# Substitutions in an antibody Fv against a Flexistipes STAS protein

The target is the sulfate transporter/antisigma-factor antagonist STAS from Flexistipes.

Target sequence: MNHNTVYPDEKLNKDSSSELKEKIMYSIEKNKVTFISFKNVIYLDKEGLNTLIELLEYSKKQKRELWLCEIKPEIMEIMTFTNLSNLFKMYSTSKSSE

Starting Fv, numbered sequentially along each chain: VH: EVQLVESGGGLIQPGGSLRLSCAASGLTVSSYVMHWVRQAPGKGLEWVSVLFRSGRAYYADSVKGRFTISRNNSKNTLYLQMNSLRAEDTAIYYCARGLNTPDASWGQGTLVTVSS VL: DIQMTQSPSSVSASVGDRVTITCRASQGINNNLAWYQQKPGKAPQLLIYAASTLQSGVPPRFSGSGSGTDFTLTITSLQPEDFASYYCQQISLSLTVTFGGGTKVEIK

Structure prediction before any mutation:
């Protein structure tokens, strides 16, 4: 079984969340492992965080893996502050899948 | 040993301004998420503000637009600029590192009294 | 903002008693809940973070439990040094922090 990587745009917010959620849910349904690459993400608000939580819950329902990778320091700070960093499987950008 | 020492408290009239300082030793202020938390006499804890390592700041609704959190990295000092002070701002103000993390650290507080 | 309802506001207890303190969040999010102890005239001290993880140096008679909206701090055999005020604390997804109203544990 395969994996897939989804690349969100710069902002994870109310405006972007609906389409992104559908794309990632589809990937979770079709793949054993889905990666969300944050390499372009520079903005993350409450609505973006809620979307990530919903996707995590969906991946658990589907018995699939969901990973976050390439997270910039300022976004990781938000993830750590909200303790969401402990809920997700994550890769470091400096030592990614190499 | 980590120490956080608040200063700058005192008696001020309503509408006045005051700047609190939190001098840190044993930690680098810019390397941690830093907070101000206050406690009115005989009352519970009330969070005031956070300054992220990135320099982003967030505030309780009760102080938005009146208070500004900042730091001076060369002095290793966190600040709280308080403007348009009200009687309900009367409290002991604590500087804190990391509230929800194992490296949580608090100062002993500085008293601000806003009274006419 | 998330409202935190902490109860009871006070409890009178004897050394050796079991004391239970609860916090209820107005919305369920994650386990990002902390418990603090504060003795009179002193700064608060972290007891528990991530709902159930004891801070280093905290005696094992303290425990935290719960998830979602309902959280509990338990002291299984109250000691003289445990007479203090206790606060729960949560961080909102809007990146603001909320404390519960506090619980004063008093000697009976």
């Amino acid at each position: 079984m395969n994996h897939n990587t989804v690349y969100p745009d710069e902002k994870l917010n109310k405006d972007s969340s609906s389409e992104l959620k559908e794309k990632i849910m589809y990937s979770i349904e079709k793949n054993k492992v889905t990666f969300i690459s944050f390499k372009n993400v520079i903005y993350l608000d409450k609505e973006g965080l809620n979307t990530l939580i919903e996707l995590l819950e969906y991946s658990k329902k589907q018995k699939r893996e969901l990973w976050l990778c390439e997270i910039k320091p300022e976004i990781m700070e938000i993830m750590t502050f909200t303790n969401l960093s402990n809920l997700f499987k994550m890769y470091s950008t400096s030592k990614s899948s190499e | 040993e980590v120490q956080l020492v608040e200063s700058g408290g005192g008696l001020i009239q309503p509408g006045g301004s005051l700047r609190l300082s939190c001098a840190a030793s044993g930690l680098t202020v810019s390397s941690y998420v830093m907070h101000w938390v206050r406690q009115a006499p005989g009352k519970g804890l009330e969070w005031v503000s956070v300054l992220f390592r990135s320099g982003r700041a967030y505030y309780a609704d009760s102080v938005k637009g009146r208070f500004t959190i900042s730091r001076n990295n060369s002095k290793n000092t966190l600040y709280l600029q308080m403007n348009s002070l009200r009687a309900e701002d009367t409290a002991i103000y604590y500087c804190a590192r990391g509230l929800n993390t194992p490296d949580a650290s608090w100062g002993q507080g500085t008293l601000v009294t806003v009274s006419s | 903002d998330i409202q935190m309802t902490q109860s009871p506001s006070s409890v009178s207890a004897s050394v050796g008693d079991r004391v239970t303190i609860t916090c209820r969040a107005s919305q369920g999010i994650n386990n990002n809940l902390a418990w603090y102890q504060q003795k009179p005239g002193k700064a608060p001290q972290l007891l528990i973070y991530a709902a159930s993880t004891l801070q280093s140096g905290v005696p094992p008679r303290f425990s935290g439990s719960g998830s979602g909206t309902d959280f509990t701090l338990t002291i299984t055999s109250l000691q003289p040094e445990d007479f203090a005020s206790y606060y729960c604390q949560q961080i909102s997804l809007s990146l603001t922090v909320t404390f519960g109203g506090g619980t004063k544990v008093e000697i009976k």

All structures and changes in binding described here come from computation, not from measurement.

## Mutant 1

VH R53 forms a salt bridge and a backbone hydrogen bond with target E77, VL N31 hydrogen-bonds to target N83, and VL I91 rests on target F81. What follows from R to F at VH position 53, N to D at VL 31 and I to M at VL 91?

Predicted affinity is far lower, so the starting design remains the current lead. No reliable pose emerges. Losing the salt bridge may contribute, but the three effects cannot be separated.

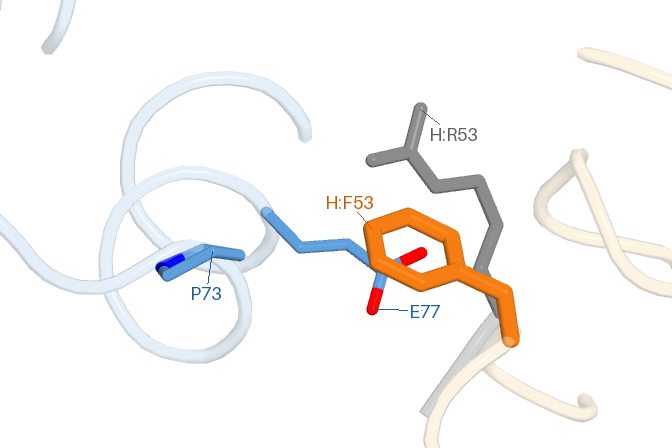
R to F at VH 53, overlaid on the earlier pose near target P73 and E77, with old side chains gray, new ones orange and target residues blue. Each close-up shows one of several predicted models, with close polar atoms joined by dashes; the description keeps to bonds found in a majority of the models.

## Mutant 2

VH S54 makes a backbone hydrogen bond with target E77, and VL I91 touches target F81. How does the Fv fare with S to Y at VH 54 and I to V at VL 91?

It is predicted to bind better and becomes the current lead. Y54 lies against target P73 and E74, while V91 touches both F81 and T82. The ring probably covers helix surface beyond serine's reach, though either substitution could explain the gain.

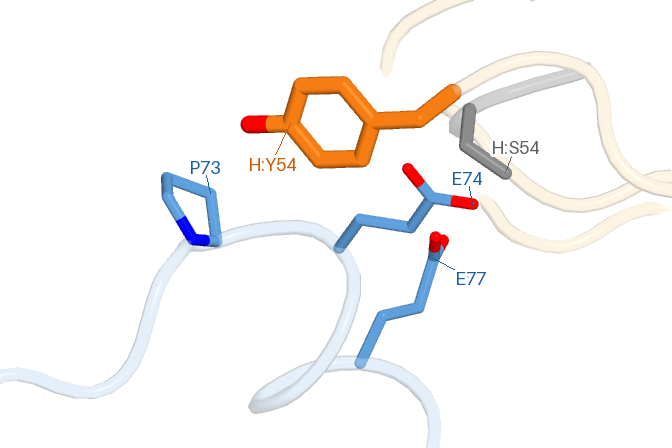
S to Y at VH 54, with target P73, E74 and E77.

## Mutant 3

VH R53 pairs with target E77, and VH Y54 covers target P73 and E74. What happens with R to V at position 53 and Y to D at 54?

The pair is expected to reduce affinity and is dropped. V53 touches E74 and E77 without a salt bridge, and D54 touches only E74. Removing a positive charge and adding a negative one beside two glutamates is likely unfavorable.

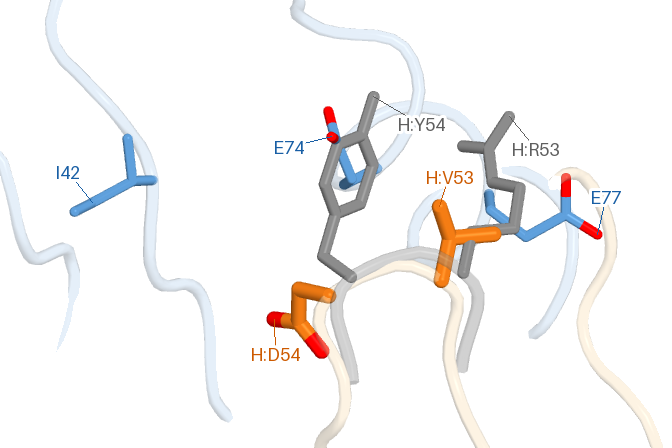
Y to D at VH 54 and R to V at VH 53 near target I42, E74 and E77, with the old binder overlaid on the new pose.

## Mutant 4

VH F52 contacts target E77 and F81, VH Y54 contacts P73 and E74, and VL S94 grazes K46. What is the effect of F to I at VH 52, Y to H at VH 54 and S to E at VL 94?

The mutant is far inferior by the score. H54 adds hydrogen bonds to E77 and E94 forms a salt bridge with K46, but I52 loses F81. The new polar contacts, which must compete with water, may not repay the lost hydrophobic packing.

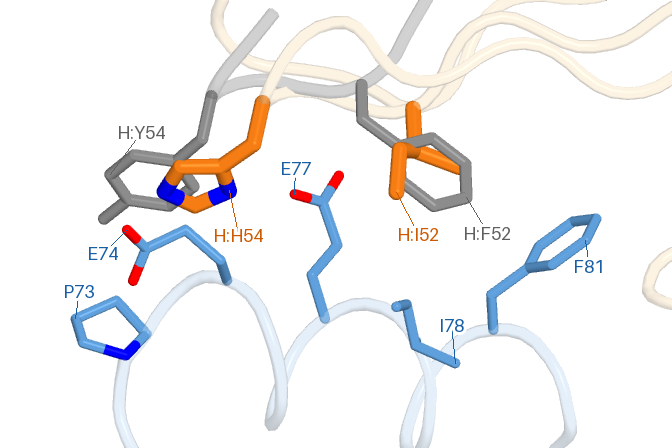
Y to H at VH 54 and F to I at VH 52, with target P73, E74, E77, I78 and F81.

## Mutant 5

VH F52 sits against target E77 and F81, VH N100 hydrogen-bonds to the F81 backbone, and VL S92 brushes T82. How do F to Y at VH 52, N to F at VH 100 and S to G at VL 92 affect binding?

This mutant is predicted to bind much worse, and its pose is uncertain. Phenylalanine cannot make the side-chain hydrogen bond of N100, and the Y52 hydroxyl may suit its nonpolar surroundings poorly.

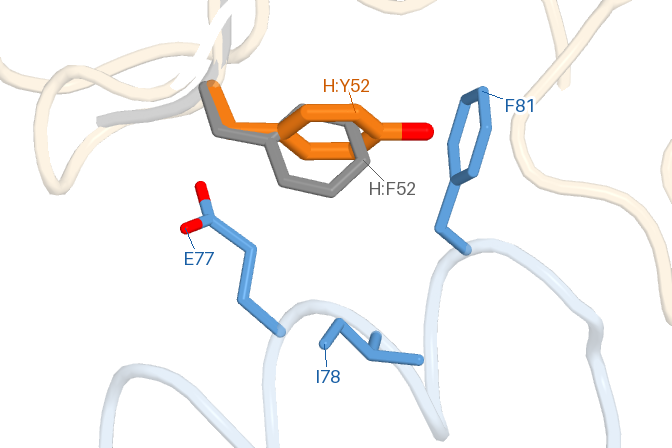
F to Y at VH 52, overlaid on the earlier pose near target E77, I78 and F81.

## Mutant 6

VL N31 makes only slight contact with target N83, while VL V91 nestles against F81 and T82. What comes of N to S at position 31 and V to F at 91?

Predicted affinity falls far below that of the current lead. S31 has no stable contact, and F91, despite its size, only skims target F81, T82 and N83. VL L93 also exchanges its packing on T82 for a backbone hydrogen bond, suggesting that the ring forces a rearrangement.

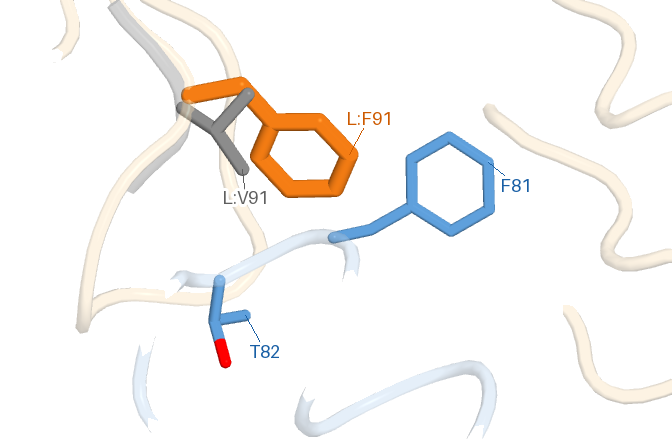
V to F at VL 91, with target F81 and T82.

## Mutant 7

VL V91 touches target F81 and T82, and VL S94 lies just within reach of K46. Where do V to M at position 91 and S to E at 94 leave the design?

They are expected to reduce affinity. E94 again forms a salt bridge with K46, but M91 touches only F81, and VL L95 loses its contact with that ring. The longer methionine may disturb the packing by more than the charge pair can offset.

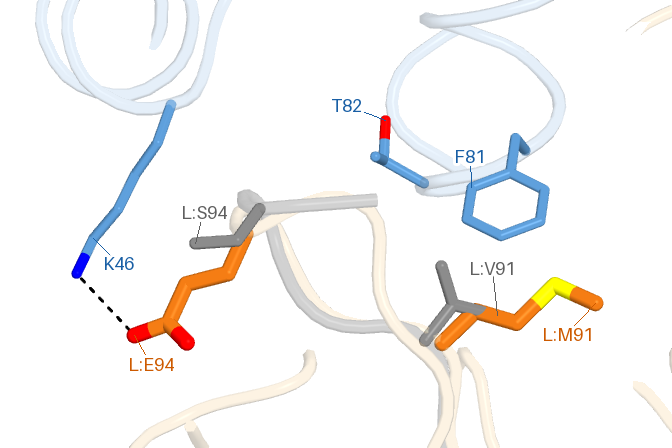
V to M at VL 91 and S to E at VL 94, with target K46, F81 and T82.

## Mutant 8

VH V33 contacts target E77 and F81, VH Y54 contacts P73 and E74, and VH R56 hydrogen-bonds to the I42 backbone. What results from V to F at position 33, Y to S at 54 and R to N at 56?

Predicted affinity is about unchanged, and mutant 2 remains the current lead. F33 adds contact with target T80, S54 hydrogen-bonds to E77, and N56 only grazes E74. Gains at 33 may balance losses at the other positions.

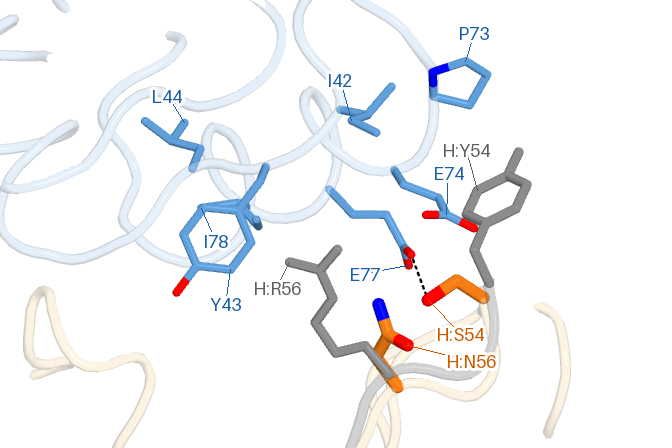
Y to S at VH 54 and R to N at VH 56, with target I42, Y43, L44, P73, E74, E77 and I78.

## Mutant 9

VH F52 lies on target E77 and F81, and VH R53 supplies the salt bridge to E77. How does the Fv respond to F to P at position 52 and R to G at 53?

It is predicted to bind far worse, with no dependable pose. Both contacting side chains are gone, and rigid proline beside flexible glycine could also reshape CDR-H2.

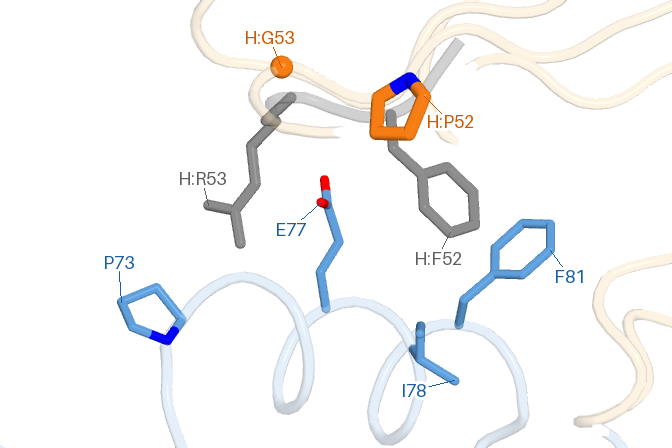
F to P at VH 52 and R to G at VH 53, overlaid on the earlier pose near target P73, E77, I78 and F81.

## Mutant 10

The rings of VH F52 and Y54 together cover target P73, E74, E77 and F81. What happens with F to D at position 52 and Y to R at 54?

By the score, the result is greatly inferior, and the complex cannot be modelled with confidence. Arginine might suit the nearby glutamates, but aspartate probably puts a negative charge between acidic E77 and nonpolar F81.

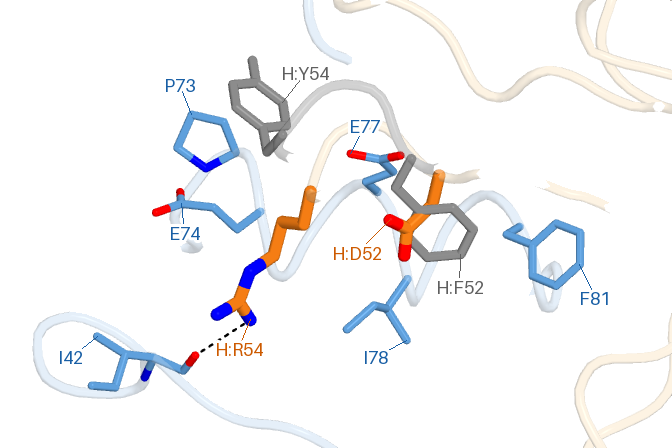
Y to R at VH 54 and F to D at VH 52, with target I42, P73, E74, E77, I78 and F81.

## Mutant 11

VH F52 touches target E77 and F81, VH R56 hydrogen-bonds to the I42 backbone, and VL V91 touches F81 and T82. What do F to L at VH 52, R to F at VH 56 and V to N at VL 91 bring?

The combination is expected to enhance affinity and becomes the current lead. L52 keeps both contacts and adds target I78, while F56 spreads over Y43, E74, I75 and I78. N91 hydrogen-bonds to the F81 backbone, and neighboring VL S92 gains a hydrogen bond to N83. Burying more nonpolar surface while satisfying backbone groups plausibly helps, although no substitution is tested alone.

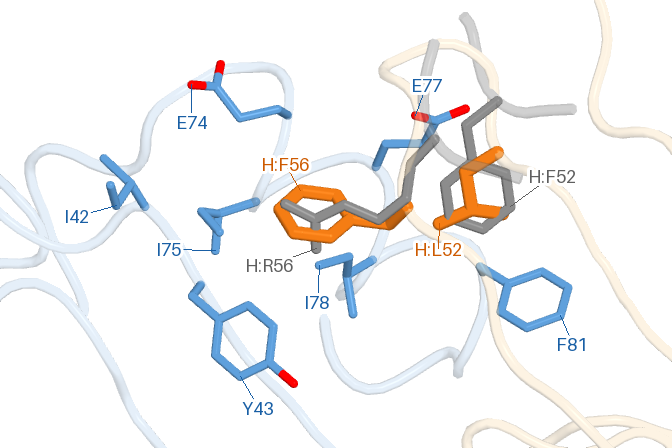
R to F at VH 56 and F to L at VH 52, with target I42, Y43, E74, I75, E77, I78 and F81.

## Mutant 12

VH Y54 now touches target P73, E74 and E77, and VL S92 hydrogen-bonds to N83. How do Y to N at VH 54 and S to L at VL 92 compare?

Predicted affinity is much lower. N54 hydrogen-bonds to the E74 backbone but loses P73, and L92 touches N83 without a hydrogen bond. VH F56 also loses target Y43, E74 and I75, so Y54 may help to position that ring.

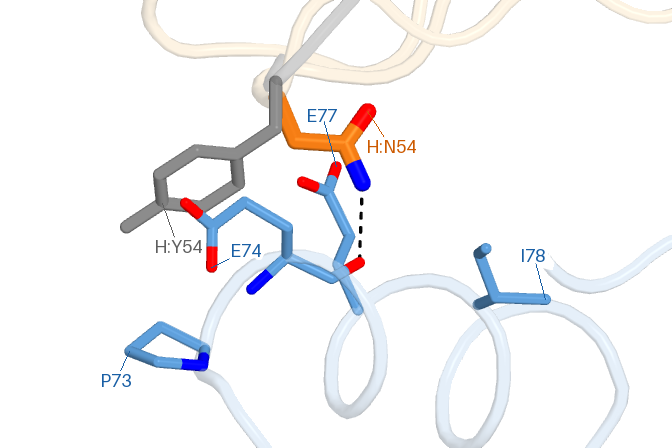
Y to N at VH 54, with target P73, E74, E77 and I78.

## Mutant 13

VH L52 contacts target E77, I78 and F81, while VH Y54 spans P73, E74 and E77. What if both revert, with L to F at position 52 and Y to S at 54?

The mutant is inferior by the score. F52 touches the same residues as leucine, but S54 retains only E74, and VH F56 loses I75. This points tentatively to the missing tyrosine, although mutant 8 tolerates serine alongside different substitutions.

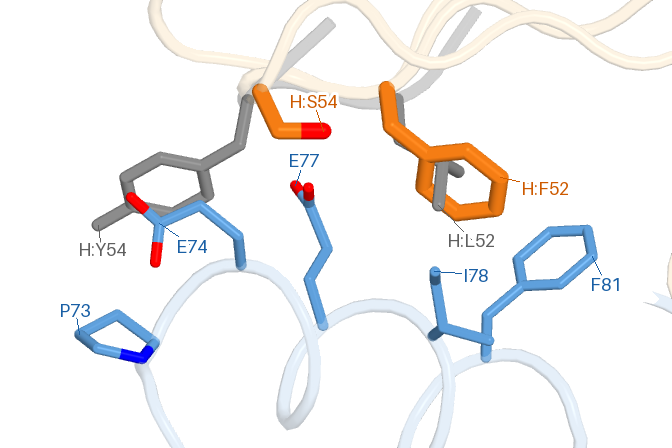
L to F at VH 52 and Y to S at VH 54, with target P73, E74, E77, I78 and F81.

## Mutant 14

VH V50 touches the ring of target F81, and VL N91 hydrogen-bonds to its backbone. What is the outcome of V to Y at VH 50 and N to Y at VL 91?

The Fv is predicted to bind much worse. Y50 still touches F81, but Y91 trades the F81 bond for a backbone hydrogen bond with N83, and VL S92 loses its own bond to N83. Two large rings probably crowd the space around F81.

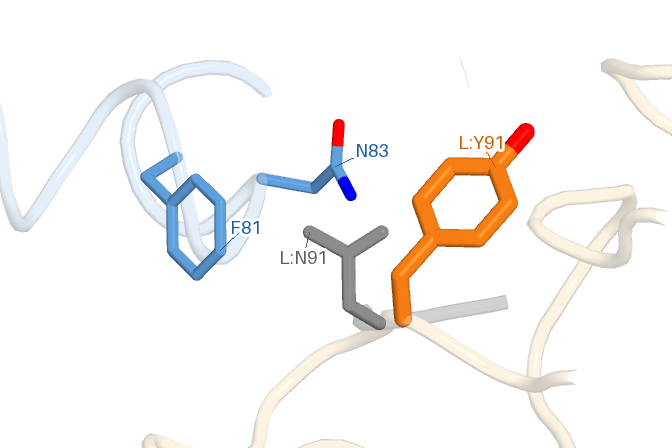
N to Y at VL 91, with target F81 and N83.

## Mutant 15

VH Y58 hydrogen-bonds to the backbone of target L44, and VL N32 rests against N83. What follows from Y to F at VH 58 and N to R at VL 32?

Predicted affinity is higher, and both substitutions are kept. F58 gives up the hydrogen bond and lies against target I78. R32 hydrogen-bonds to N83 and to the backbone of T80 and F81. Arginine's reach and multiple donors likely suit the carbonyls at this helix end, though F58 may share the credit.

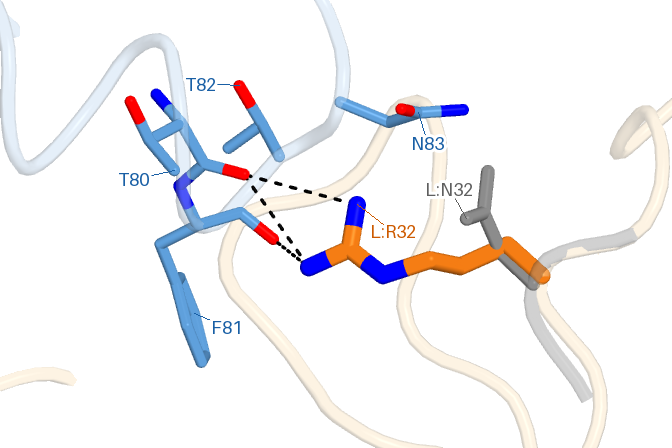
N to R at VL 32, with target T80, F81, T82 and N83.

## What this target wants from a binder

Mutant 15 is the best design overall and is predicted to bind far better than the starting Fv, with a confidently modelled interface. It carries VH L52, Y54, F56 and F58, and VL R32 and N91.

Final sequence: VH: EVQLVESGGGLIQPGGSLRLSCAASGLTVSSYVMHWVRQAPGKGLEWVSVLLRYGFAFYADSVKGRFTISRNNSKNTLYLQMNSLRAEDTAIYYCARGLNTPDASWGQGTLVTVSS VL: DIQMTQSPSSVSASVGDRVTITCRASQGINNRLAWYQQKPGKAPQLLIYAASTLQSGVPPRFSGSGSGTDFTLTITSLQPEDFASYYCQQNSLSLTVTFGGGTKVEIK

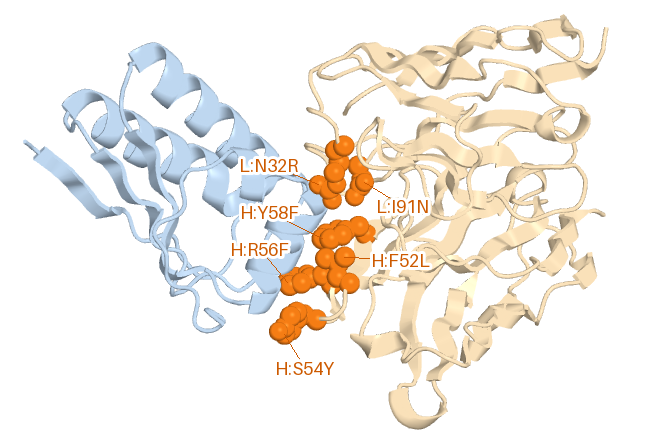
The final complex, with the target pale blue, the binder pale orange and side chains that differ from the start as orange spheres.

The predictions favor enclosing target F81 with modestly sized side chains: VH H35, V50 and L52, and VL V97. They also favor aromatic rings at VH 54, 56 and 58 over target Y43, P73, E74, I75 and I78, and a positive charge at VH 53 facing E77. At the helix end, target T80, F81 and N83 are best met by hydrogen-bonding side chains such as VL R32, N91 and S92. VL L93 and L95, present throughout, cover target L49, I53 and L87.

Since every mutant combines substitutions, the cautions are inferences. The predictions disfavor acidic residues at VH 52 or 54, loss of VH R53, and methionine or aromatic rings at VL 91. A salt bridge from VL 94 to target K46 does not rescue either mutant that carries it, so preserving the fit around F81 appears to matter more.